The target is a UBP-type domain-containing protein from Percomorphaceae.

Target sequence: LVDPLSWCPHLDAVKPVPPSGIDVFLPCQDCGSDAENWICLTCYQVFCGRYVNEHMVTHGAVSEHPLVLSFSDLSVWCYLNLLPLSILQVL

Starting antibody Fv, with heavy (H:) and light (L:) chains each numbered sequentially: VH: EVQLLESGGGLVQPGGSLRLSCAASGFTISSHHMAWVRQAPGKGLEWVSLLDYGGGRAYYADSVKGRFTISRDNSKNTLFLQMNRLRVEDTAVYFCVRDQGEFPGALDLWGRGTLVTVSS VL: DIQMTQSPSTLSASVGDRVTMTCRASQTIYKYLAWYQQKPGKAPKLLIYQTSNLESGIPSRFSGSGSGTEFTLTISSLQPDDVATYYCQQELGIPTFGLGTKVEIK

Predicted starting complex, target first:
């Protein structure tokens, strides 16, 4: 990882965490994989990483939602800035 | 100075084994997906294997699956490729590479490569 | 697997020329495409990622464009230092590469 940023101009796209919270054990909703999943911080849908079945990168391309959280290490990435963010600044 | 340095290549007969090493400096290897990409003499680039940054998942090209094993030693900041049952078609320069991650997914750091020659 | 087709395989041009080469994917890869430069005996070097983002330290004469299945790398004014083979790579999933375009000075 590159050094995390403390701020991103796309933070306005982050929506409040759903009342149910975030279940980091949820599978990819498109393929059911439990490997390398991410959650979108705009719509809170869960998708797998690009070395599994590419569903989160595909979601990013289709939806243009810029911020995702990794279930693997809880890092947050803004793919419009192409850099990781500090989790404290997002949540 | 961020760099990757491969070693362990050489001449080996078909059916033999080699273990490649890749020492990383200037960054922590476990913070990135790390991969091996190879290039046969006069040919293009072929992805071989990847180890995710967490170390729990390894991925392999179909051409090497079951014969090659990727691993790492975080305390030595070193990536490995164990190559068994080598074939003539495995002859290539093997590059250790750093994956940028999920976003973007390009290979932003390459080692100098180490030559593996599989020949009778 | 996503197949990447590069053209032309070899390109000869004069210093100062505008040089364009193409990369085509067998299915949409959206904007997930990278370009690499490789000089003989050296490792590839990342030039451009996600179609058009110039990697740090790469001269601004390099630019990329495209989306979906068709992508272009452009060198606005060819320099002697740009003699190399150029590879595209899809970033959508497990990497696959084109066979390269070799650029020469005539």
């Amino acid at each position: 990882l590159v050094d995390p940023l403390s701020w991103c101009p796309h933070l306005d796209a982050v929506k409040p965490v759903p009342p149910s919270g975030i279940d980091v054990f949820l599978p990819c909703q498109d393929c059911g994989s439990d490997a390398e999943n991410w959650i979108c911080l705009t719509c809170y849908q869960v998708f797998c990483g690009r070395y599994v079945n590419e569903h989160m990168v595909t979601h990013g391309a289709v939806s243009e939602h810029p911020l995702v959280l990794s279930f693997s290490d809880l890092s947050v990435w803004c793919y419009l800035n192409l850099l990781p963010l500090s989790i404290l600044q997002v949540l | 100075e961020v760099q990757l340095l491969e070693s362990g290549g050489g001449l080996v007969q078909p059916g033999g084994s080699l273990r490649l090493s890749c020492a990383a400096s200037g960054f922590t290897i476990s913070s990135h997906h790390m991969a091996w990409v190879r290039q046969a003499p006069g040919k293009g680039l072929e992805w071989v294997s990847l180890l995710d940054y967490g170390g729990g998942r390894a991925y392999y090209a179909d051409s090497v699956k079951g014969r090659f094993t990727i691993s790492r030693d975080n305390s030595k900041n070193t990536l490995f490729l164990q190559m068994n049952r080598l074939r003539v078609e495995d002859t290539a320069v093997y590059f250790c590479v750093r994956d940028q991650g999920e976003f973007p997914g390009a290979l932003d750091l390459w080692g100098r490569g180490t030559l593996v020659t599989v020949s009778s | 697997d996503i197949q990447m087709t590069q053209s032309p395989s070899t390109l000869s041009a004069s210093v100062g020329d505008r040089v364009t080469m193409t990369c085509r994917a067998s299915q949409t890869i959206y904007k997930y495409l990278a370009w690499y430069q490789q000089k003989p005996g050296k490792a590839p070097k990342l030039l451009i990622y996600q179609t058009s983002n110039l990697e740090s330290g790469i001269p601004s004469r390099f630019s990329g464009s495209g989306s979906g299945t068709e992508f272009t790398l452009t060198i606005s004014s060819l320099q002697p230092d740009d003699v190399a083979t150029y590879y595209c790579q899809q970033e959508l999933g497990i990497p696959t590469f084109g066979l390269g375009t070799k650029v020469e000075i005539k």

All structures and outcomes described here are computed predictions that have not been checked by experiment.

The first variant changes H:Phe103 to Tyr and L:Ile94 to Thr, and is predicted to leave binding about the same. H:Phe103 lies in a hydrophobic patch formed by Trp38, Val57, Val68, Trp77 and Tyr79 (residues without a prefix are the target's). Tyrosine adds a hydrogen bond to the Val57 backbone but packs against only Val57 and Tyr79, so gain and loss may cancel. Either residue at L:94 only grazes the target. The starting antibody remains the working design.

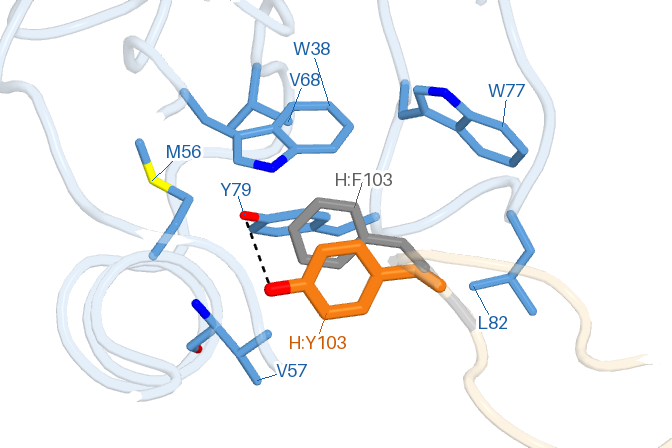
H:Phe103 to Tyr beside Trp38, Val57, Trp77 and Tyr79, with the old side chain in gray, the new one in orange and target residues in blue. Here and below, any dashes link polar atoms that lie close in one sampled model; a bond that most other predictions lack is treated as absent in the text.

Changing H:Phe103 to Val and H:Pro104 to Val is predicted to boost binding. The smaller H:Val103 gives up Trp38, Val57 and Val68, keeps Trp77 and Tyr79, and picks up Leu82, which H:104 touches before and after. H:Glu102 gains a backbone hydrogen bond to Arg50 while H:Gly105 and L:Gly93 lose theirs, and L:Tyr32 loses its bond to the Val57 backbone. Without the bulky ring and the rigid proline, CDR-H3 may settle more comfortably. Both substitutions enter the working design.

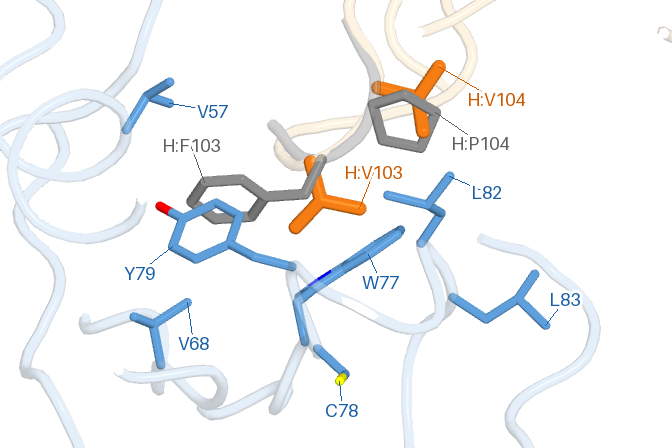
H:Phe103 to Val and H:Pro104 to Val, near Trp77, Tyr79 and Leu82.

A variant combining H:His32 to Phe with L:Ile94 to Asn is disfavored by the calculation. The histidine only brushes Val2, whereas phenylalanine rests against Leu1. At L:94, asparagine loses the packing that isoleucine now makes against Tyr51. That loss may outweigh the Leu1 contact and the hydrogen bonds gained elsewhere, but the two effects cannot be separated. Neither substitution is kept.

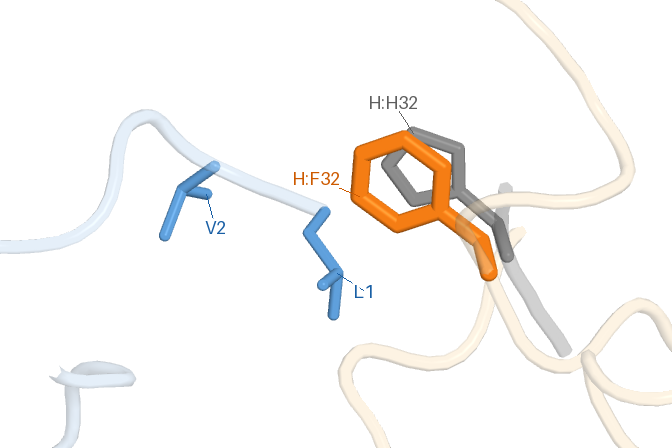
H:His32 to Phe, next to Leu1 and Val2.

In CDR-L3, L:Glu91 to Val together with L:Leu92 to Ala is expected to reduce affinity sharply. Beforehand, the L:Glu91 backbone hydrogen-bonds to Arg50, and L:Leu92 lies loosely near Arg50, Glu54, Val57 and Thr58. The variant cannot be placed reliably on the target, so there are no new contacts to explain the result. The working design is unchanged.

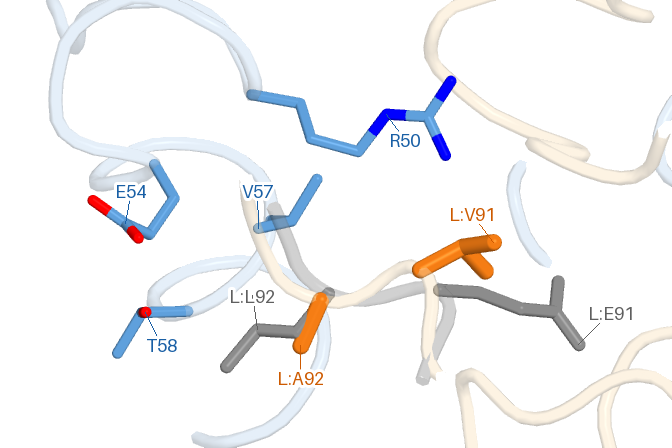
L:Glu91 to Val and L:Leu92 to Ala, shown with Arg50, Glu54, Val57 and Thr58.

Substituting H:Gly101 to Thr and L:Ile94 to Lys is predicted to be helpful. H:101 trades a backbone hydrogen bond to Arg50 for contact with Trp77. Its neighbor H:Glu102 also reaches Trp77, while letting go of Gly49 and the Arg50 backbone. L:Lys94 preserves the Tyr51 contact, plausibly through the hydrocarbon part of its long side chain. Better coverage of the Trp77 ring may account for the gain, and both substitutions are carried forward.

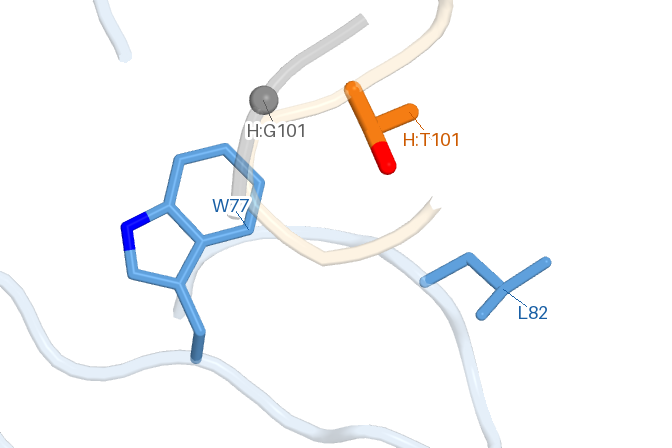
H:Gly101 to Thr, alongside Trp77 and Leu82.

On its own, H:Val103 to Trp is predicted to diminish binding. The indole reaches Met56, Val57 and Val68 and keeps Tyr79, and the backbone bonds to Arg50. However, valine's contacts with Trp77 and Leu82 disappear, as does that of L:Lys94 with Tyr51. Which part of the hydrophobic patch is covered seems to matter more than how far the side chain extends. Valine stays.

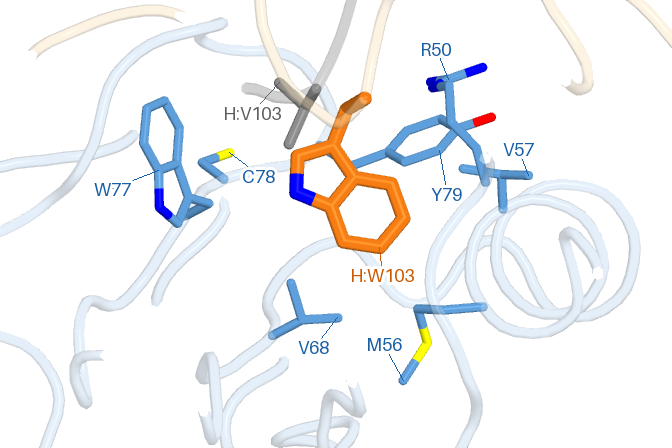
H:Val103 to Trp among Met56, Val57, Val68, Trp77 and Tyr79.

The single substitution H:Gly105 to Ala is expected to enhance affinity. Glycine hardly meets Arg50, whereas alanine sits against it, and the L:Leu92 backbone gains a hydrogen bond to the same arginine. The added methyl probably fills a small gap and may also make the loop less flexible. H:Ala105 joins the working design.

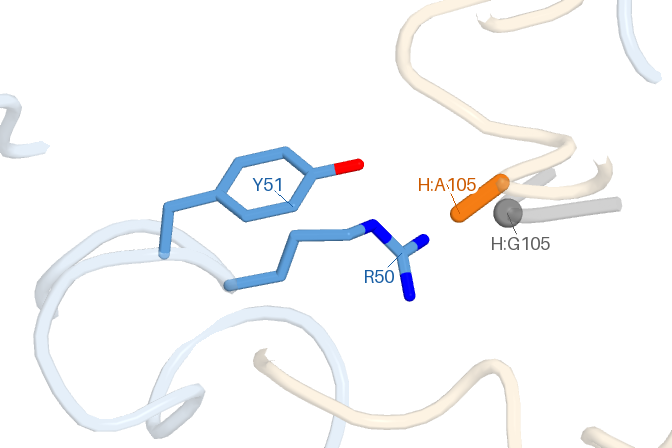
H:Gly105 to Ala, beside Arg50 and Tyr51.

With H:Tyr59 to Leu and L:Tyr32 to Phe, the antibody is expected to be a much weaker binder. Leucine still touches Tyr51 but cannot replace the hydrogen bond from H:Tyr59 to Glu36. L:Phe32 keeps the Val57 contact and adds Ala61. The missing bond to Glu36 is the most visible cost, although removing the L:Tyr32 hydroxyl may also contribute. Both tyrosines are retained.

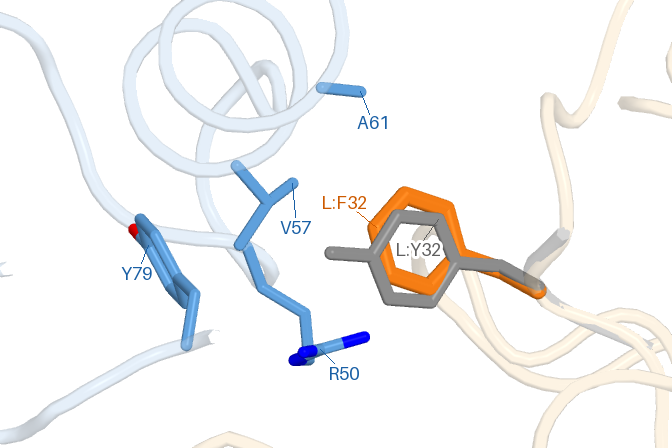
L:Tyr32 to Phe, with Arg50, Val57, Ala61 and Tyr79.

The combination of H:Ser31 to Tyr, H:Leu50 to Ala and L:Tyr49 to Leu is predicted to be harmful. H:Tyr31 still touches Leu1 but loses serine's hydrogen bonds to its backbone. H:Ala50 remains against Tyr51, and L:Leu49 meets Leu82 more closely than the tyrosine does. In CDR-H3, H:Asp99 exchanges its hydrogen bond to Tyr51 for a salt bridge with Arg50, H:Val103 leaves Leu82, and H:Ala105 leaves Arg50. These scattered losses may together outweigh the gains, and the variant is dropped.

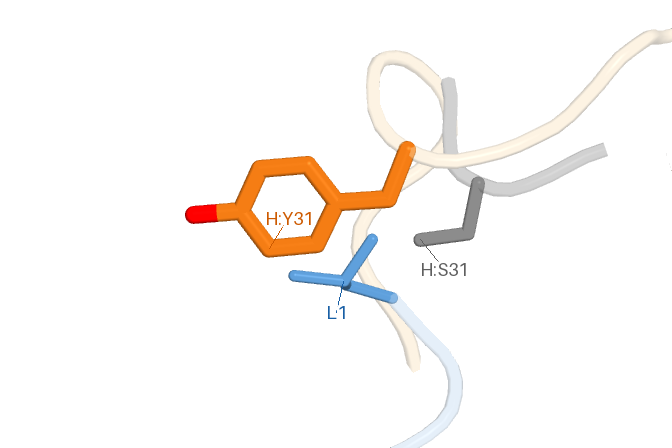
H:Ser31 to Tyr, next to Leu1.

Pairing H:Leu50 to Phe with L:Tyr32 to Glu is strongly disfavored by the calculation. The positions keep their respective partners, Tyr51 and Val57, and H:Arg57 even gains a salt bridge with Glu36, so the contacts do not explain the drop. A carboxylate against nonpolar Val57 could be costly to shield from water, or the larger H:Phe50 could crowd Tyr51. Neither is adopted.

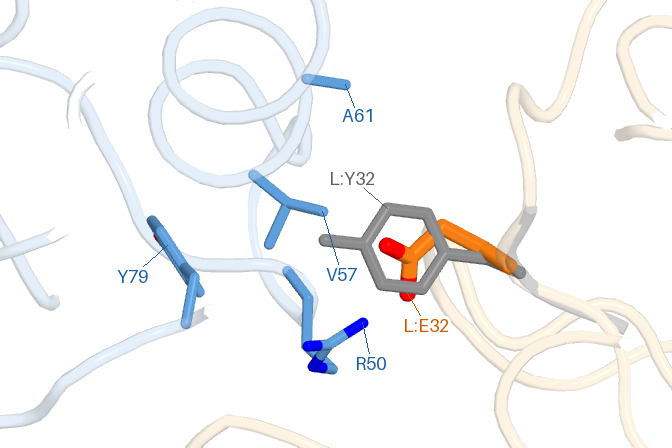
L:Tyr32 to Glu, with Arg50, Val57, Ala61 and Tyr79.

Reverting H:Thr101 to Gly and H:Val103 to Phe is predicted to diminish binding greatly. Glycine retains only a glancing contact with Trp77. Phenylalanine spreads over Trp38, Met56, Val57, Val68, Trp77 and Tyr79 but leaves Leu82. As with tryptophan, a wider footprint does not yield a better design, which suggests that the compact threonine and valine suit this surface. Both remain in place.

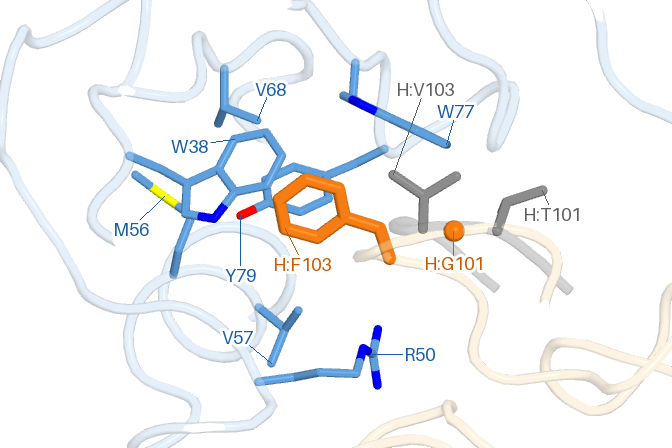
H:Thr101 to Gly and H:Val103 to Phe, near Trp38, Arg50, Val57, Trp77 and Tyr79.

A variant carrying H:Asp52 to Arg, H:Gly55 to Thr and L:Gly93 to Ser is favored by the calculation. H:Asp52 holds a negative charge close to Glu36, whereas arginine lies against that glutamate and forms a salt bridge. L:Ser93 firms up a faint contact with Glu54, and H:55 has no lasting target contact in either form. The L:Leu92 backbone bond to Arg50 is lost. Turning repulsion into attraction is the likeliest source of the gain, though it is not tested alone. All three substitutions pass into the working design.

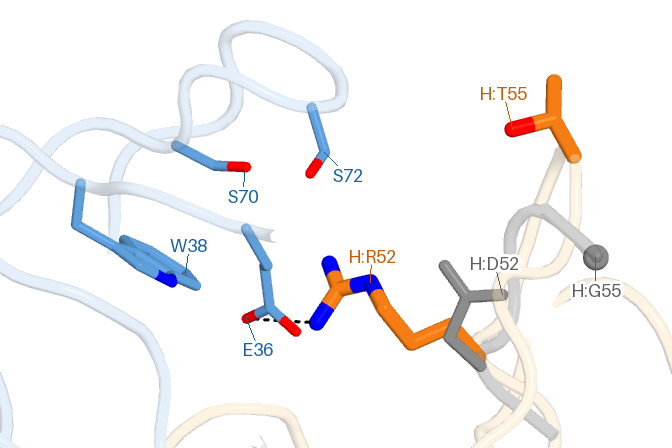
H:Asp52 to Arg and H:Gly55 to Thr, shown with Glu36, Trp38, Ser70 and Ser72.

Changing H:Val103 to Ile and L:Tyr32 to Arg is expected to reduce affinity severely. Isoleucine keeps all of valine's partners and adds Trp38. Arginine still meets Val57, but puts a charge beside a hydrophobic side chain. Elsewhere, L:Glu91 loses its backbone bond to Arg50 and L:Lys94 parts from Tyr51. This hints at a disturbed light-chain interface without ruling out a cost from isoleucine. The variant is set aside.

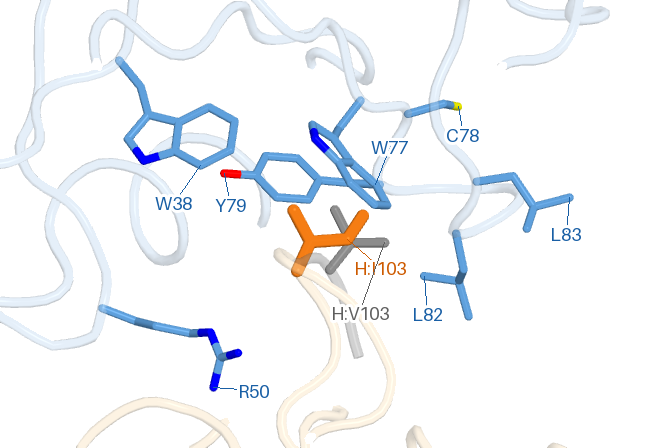
H:Val103 to Ile among Trp38, Trp77, Tyr79 and Leu82.

The variant with L:Tyr32 to Phe and L:Leu92 to Tyr is expected to be a weaker binder. Both positions stay against Val57, and L:Tyr92 adds contact with Glu54, a hydrogen bond to Thr58 and a backbone bond to Arg50. These gains leave the outcome unexplained. Every variant that replaces L:Tyr32 fares worse, although always in the company of another substitution. The working design stays as it is.

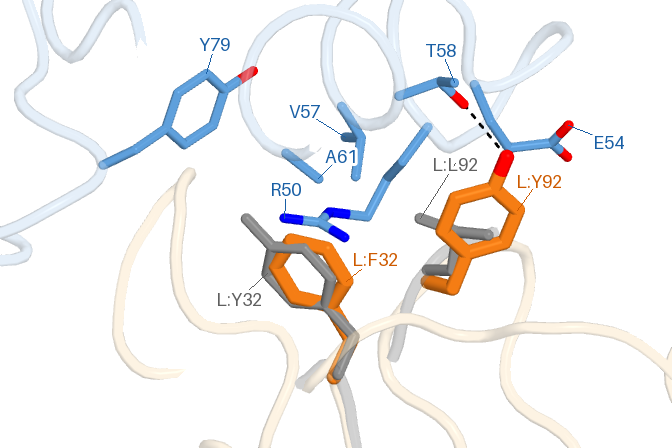
L:Tyr32 to Phe and L:Leu92 to Tyr, near Arg50, Glu54, Val57 and Thr58.

Together, H:Tyr59 to Leu and H:Ala105 to Ser are predicted to be very harmful. Serine maintains alanine's contact with Arg50. Leucine holds on to Tyr51 but loses Val52 and the hydrogen bond to Glu36, while H:Tyr53 separates from Asp73 and H:Arg57 from Ala35. Both variants containing H:Leu59 fall steeply, which suggests that the tyrosine helps anchor CDR-H2. Neither substitution is taken up.

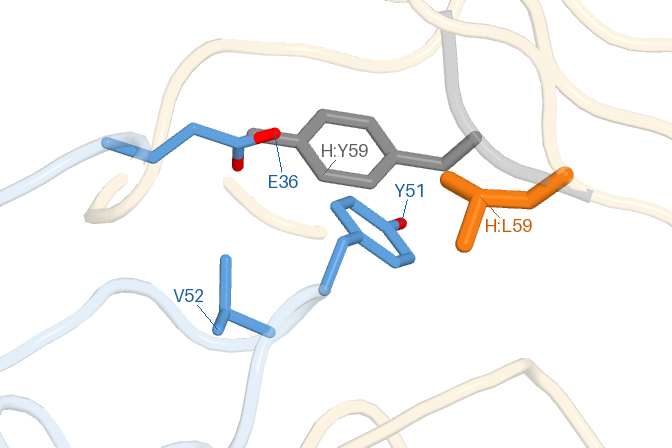
H:Tyr59 to Leu, beside Glu36, Tyr51 and Val52.

Substituting H:Tyr53 to Phe and L:Tyr30 to Ala is predicted to diminish binding markedly. H:Tyr53 hydrogen-bonds to Asp73 and Ser75 and rests against Leu1 and Asp73, but without its hydroxyl the ring only skims Asp73. L:Tyr30 covers the helical residues Thr58, Ala61 and Val62, whereas alanine scarcely reaches Ala61. Either loss could explain the decline, and both tyrosines are kept.

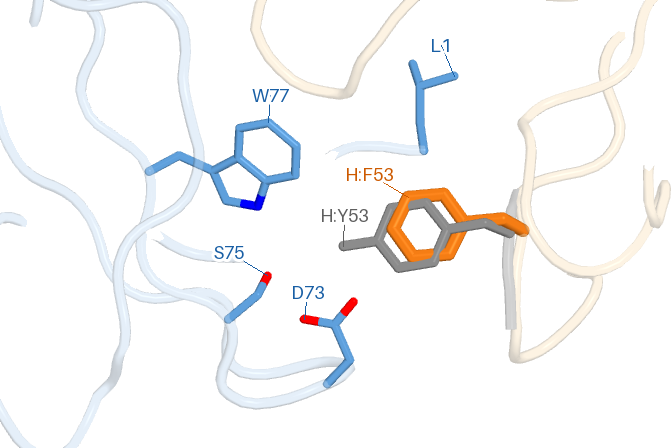
H:Tyr53 to Phe, with Leu1, Asp73, Ser75 and Trp77.

The best design overall carries H:Asp52 to Arg, H:Gly55 to Thr, H:Gly101 to Thr, H:Phe103 to Val, H:Pro104 to Val, H:Gly105 to Ala, L:Gly93 to Ser and L:Ile94 to Lys. Its interface is modelled with confidence, and it is expected to be a much stronger binder than the starting antibody.

Final sequence: VH: EVQLLESGGGLVQPGGSLRLSCAASGFTISSHHMAWVRQAPGKGLEWVSLLRYGTGRAYYADSVKGRFTISRDNSKNTLFLQMNRLRVEDTAVYFCVRDQTEVVAALDLWGRGTLVTVSS VL: DIQMTQSPSTLSASVGDRVTMTCRASQTIYKYLAWYQQKPGKAPKLLIYQTSNLESGIPSRFSGSGSGTEFTLTISSLQPDDVATYYCQQELSKPTFGLGTKVEIK

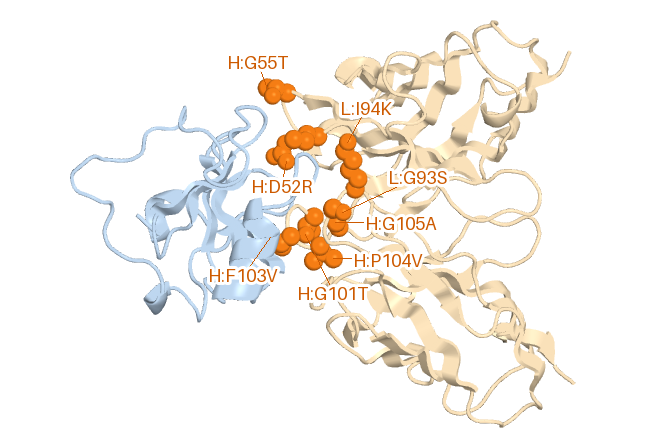
The whole final complex, with the target in pale blue, the antibody in pale orange and the side chains that differ from the start as orange spheres.

Against this target, the predictions favor compact side chains in CDR-H3. Threonine at H:101 and valines at H:103 and H:104 cover Trp77, Tyr79 and Leu82, while alanine at H:105 fits against Arg50. The acidic residues facing CDR-H2 appear to call for positive charge and hydrogen-bond donors: arginine at H:52 and tyrosine at H:59 for Glu36, and tyrosine at H:53 for Asp73 and nearby Ser75. The favored designs also keep tyrosines at L:30 and L:32 over the helix from Val57 to Val62, and retain the L:Glu91 backbone bond to Arg50. They surround Tyr51 with H:Leu50, H:Tyr59, H:Asp99 and a side chain at L:94 with enough hydrocarbon to pack against it.

The predictions argue against tryptophan or a return to phenylalanine at H:103, a negative charge at H:52, a charge of either sign at L:32, and removal of the interface tyrosines. Only the preferences for alanine over glycine at H:105 and valine over tryptophan at H:103 rest on single substitutions, and the others are inferred from combinations. Across the series, the calculation appears to reward matching size and chemistry to each patch more than simply touching more of the target.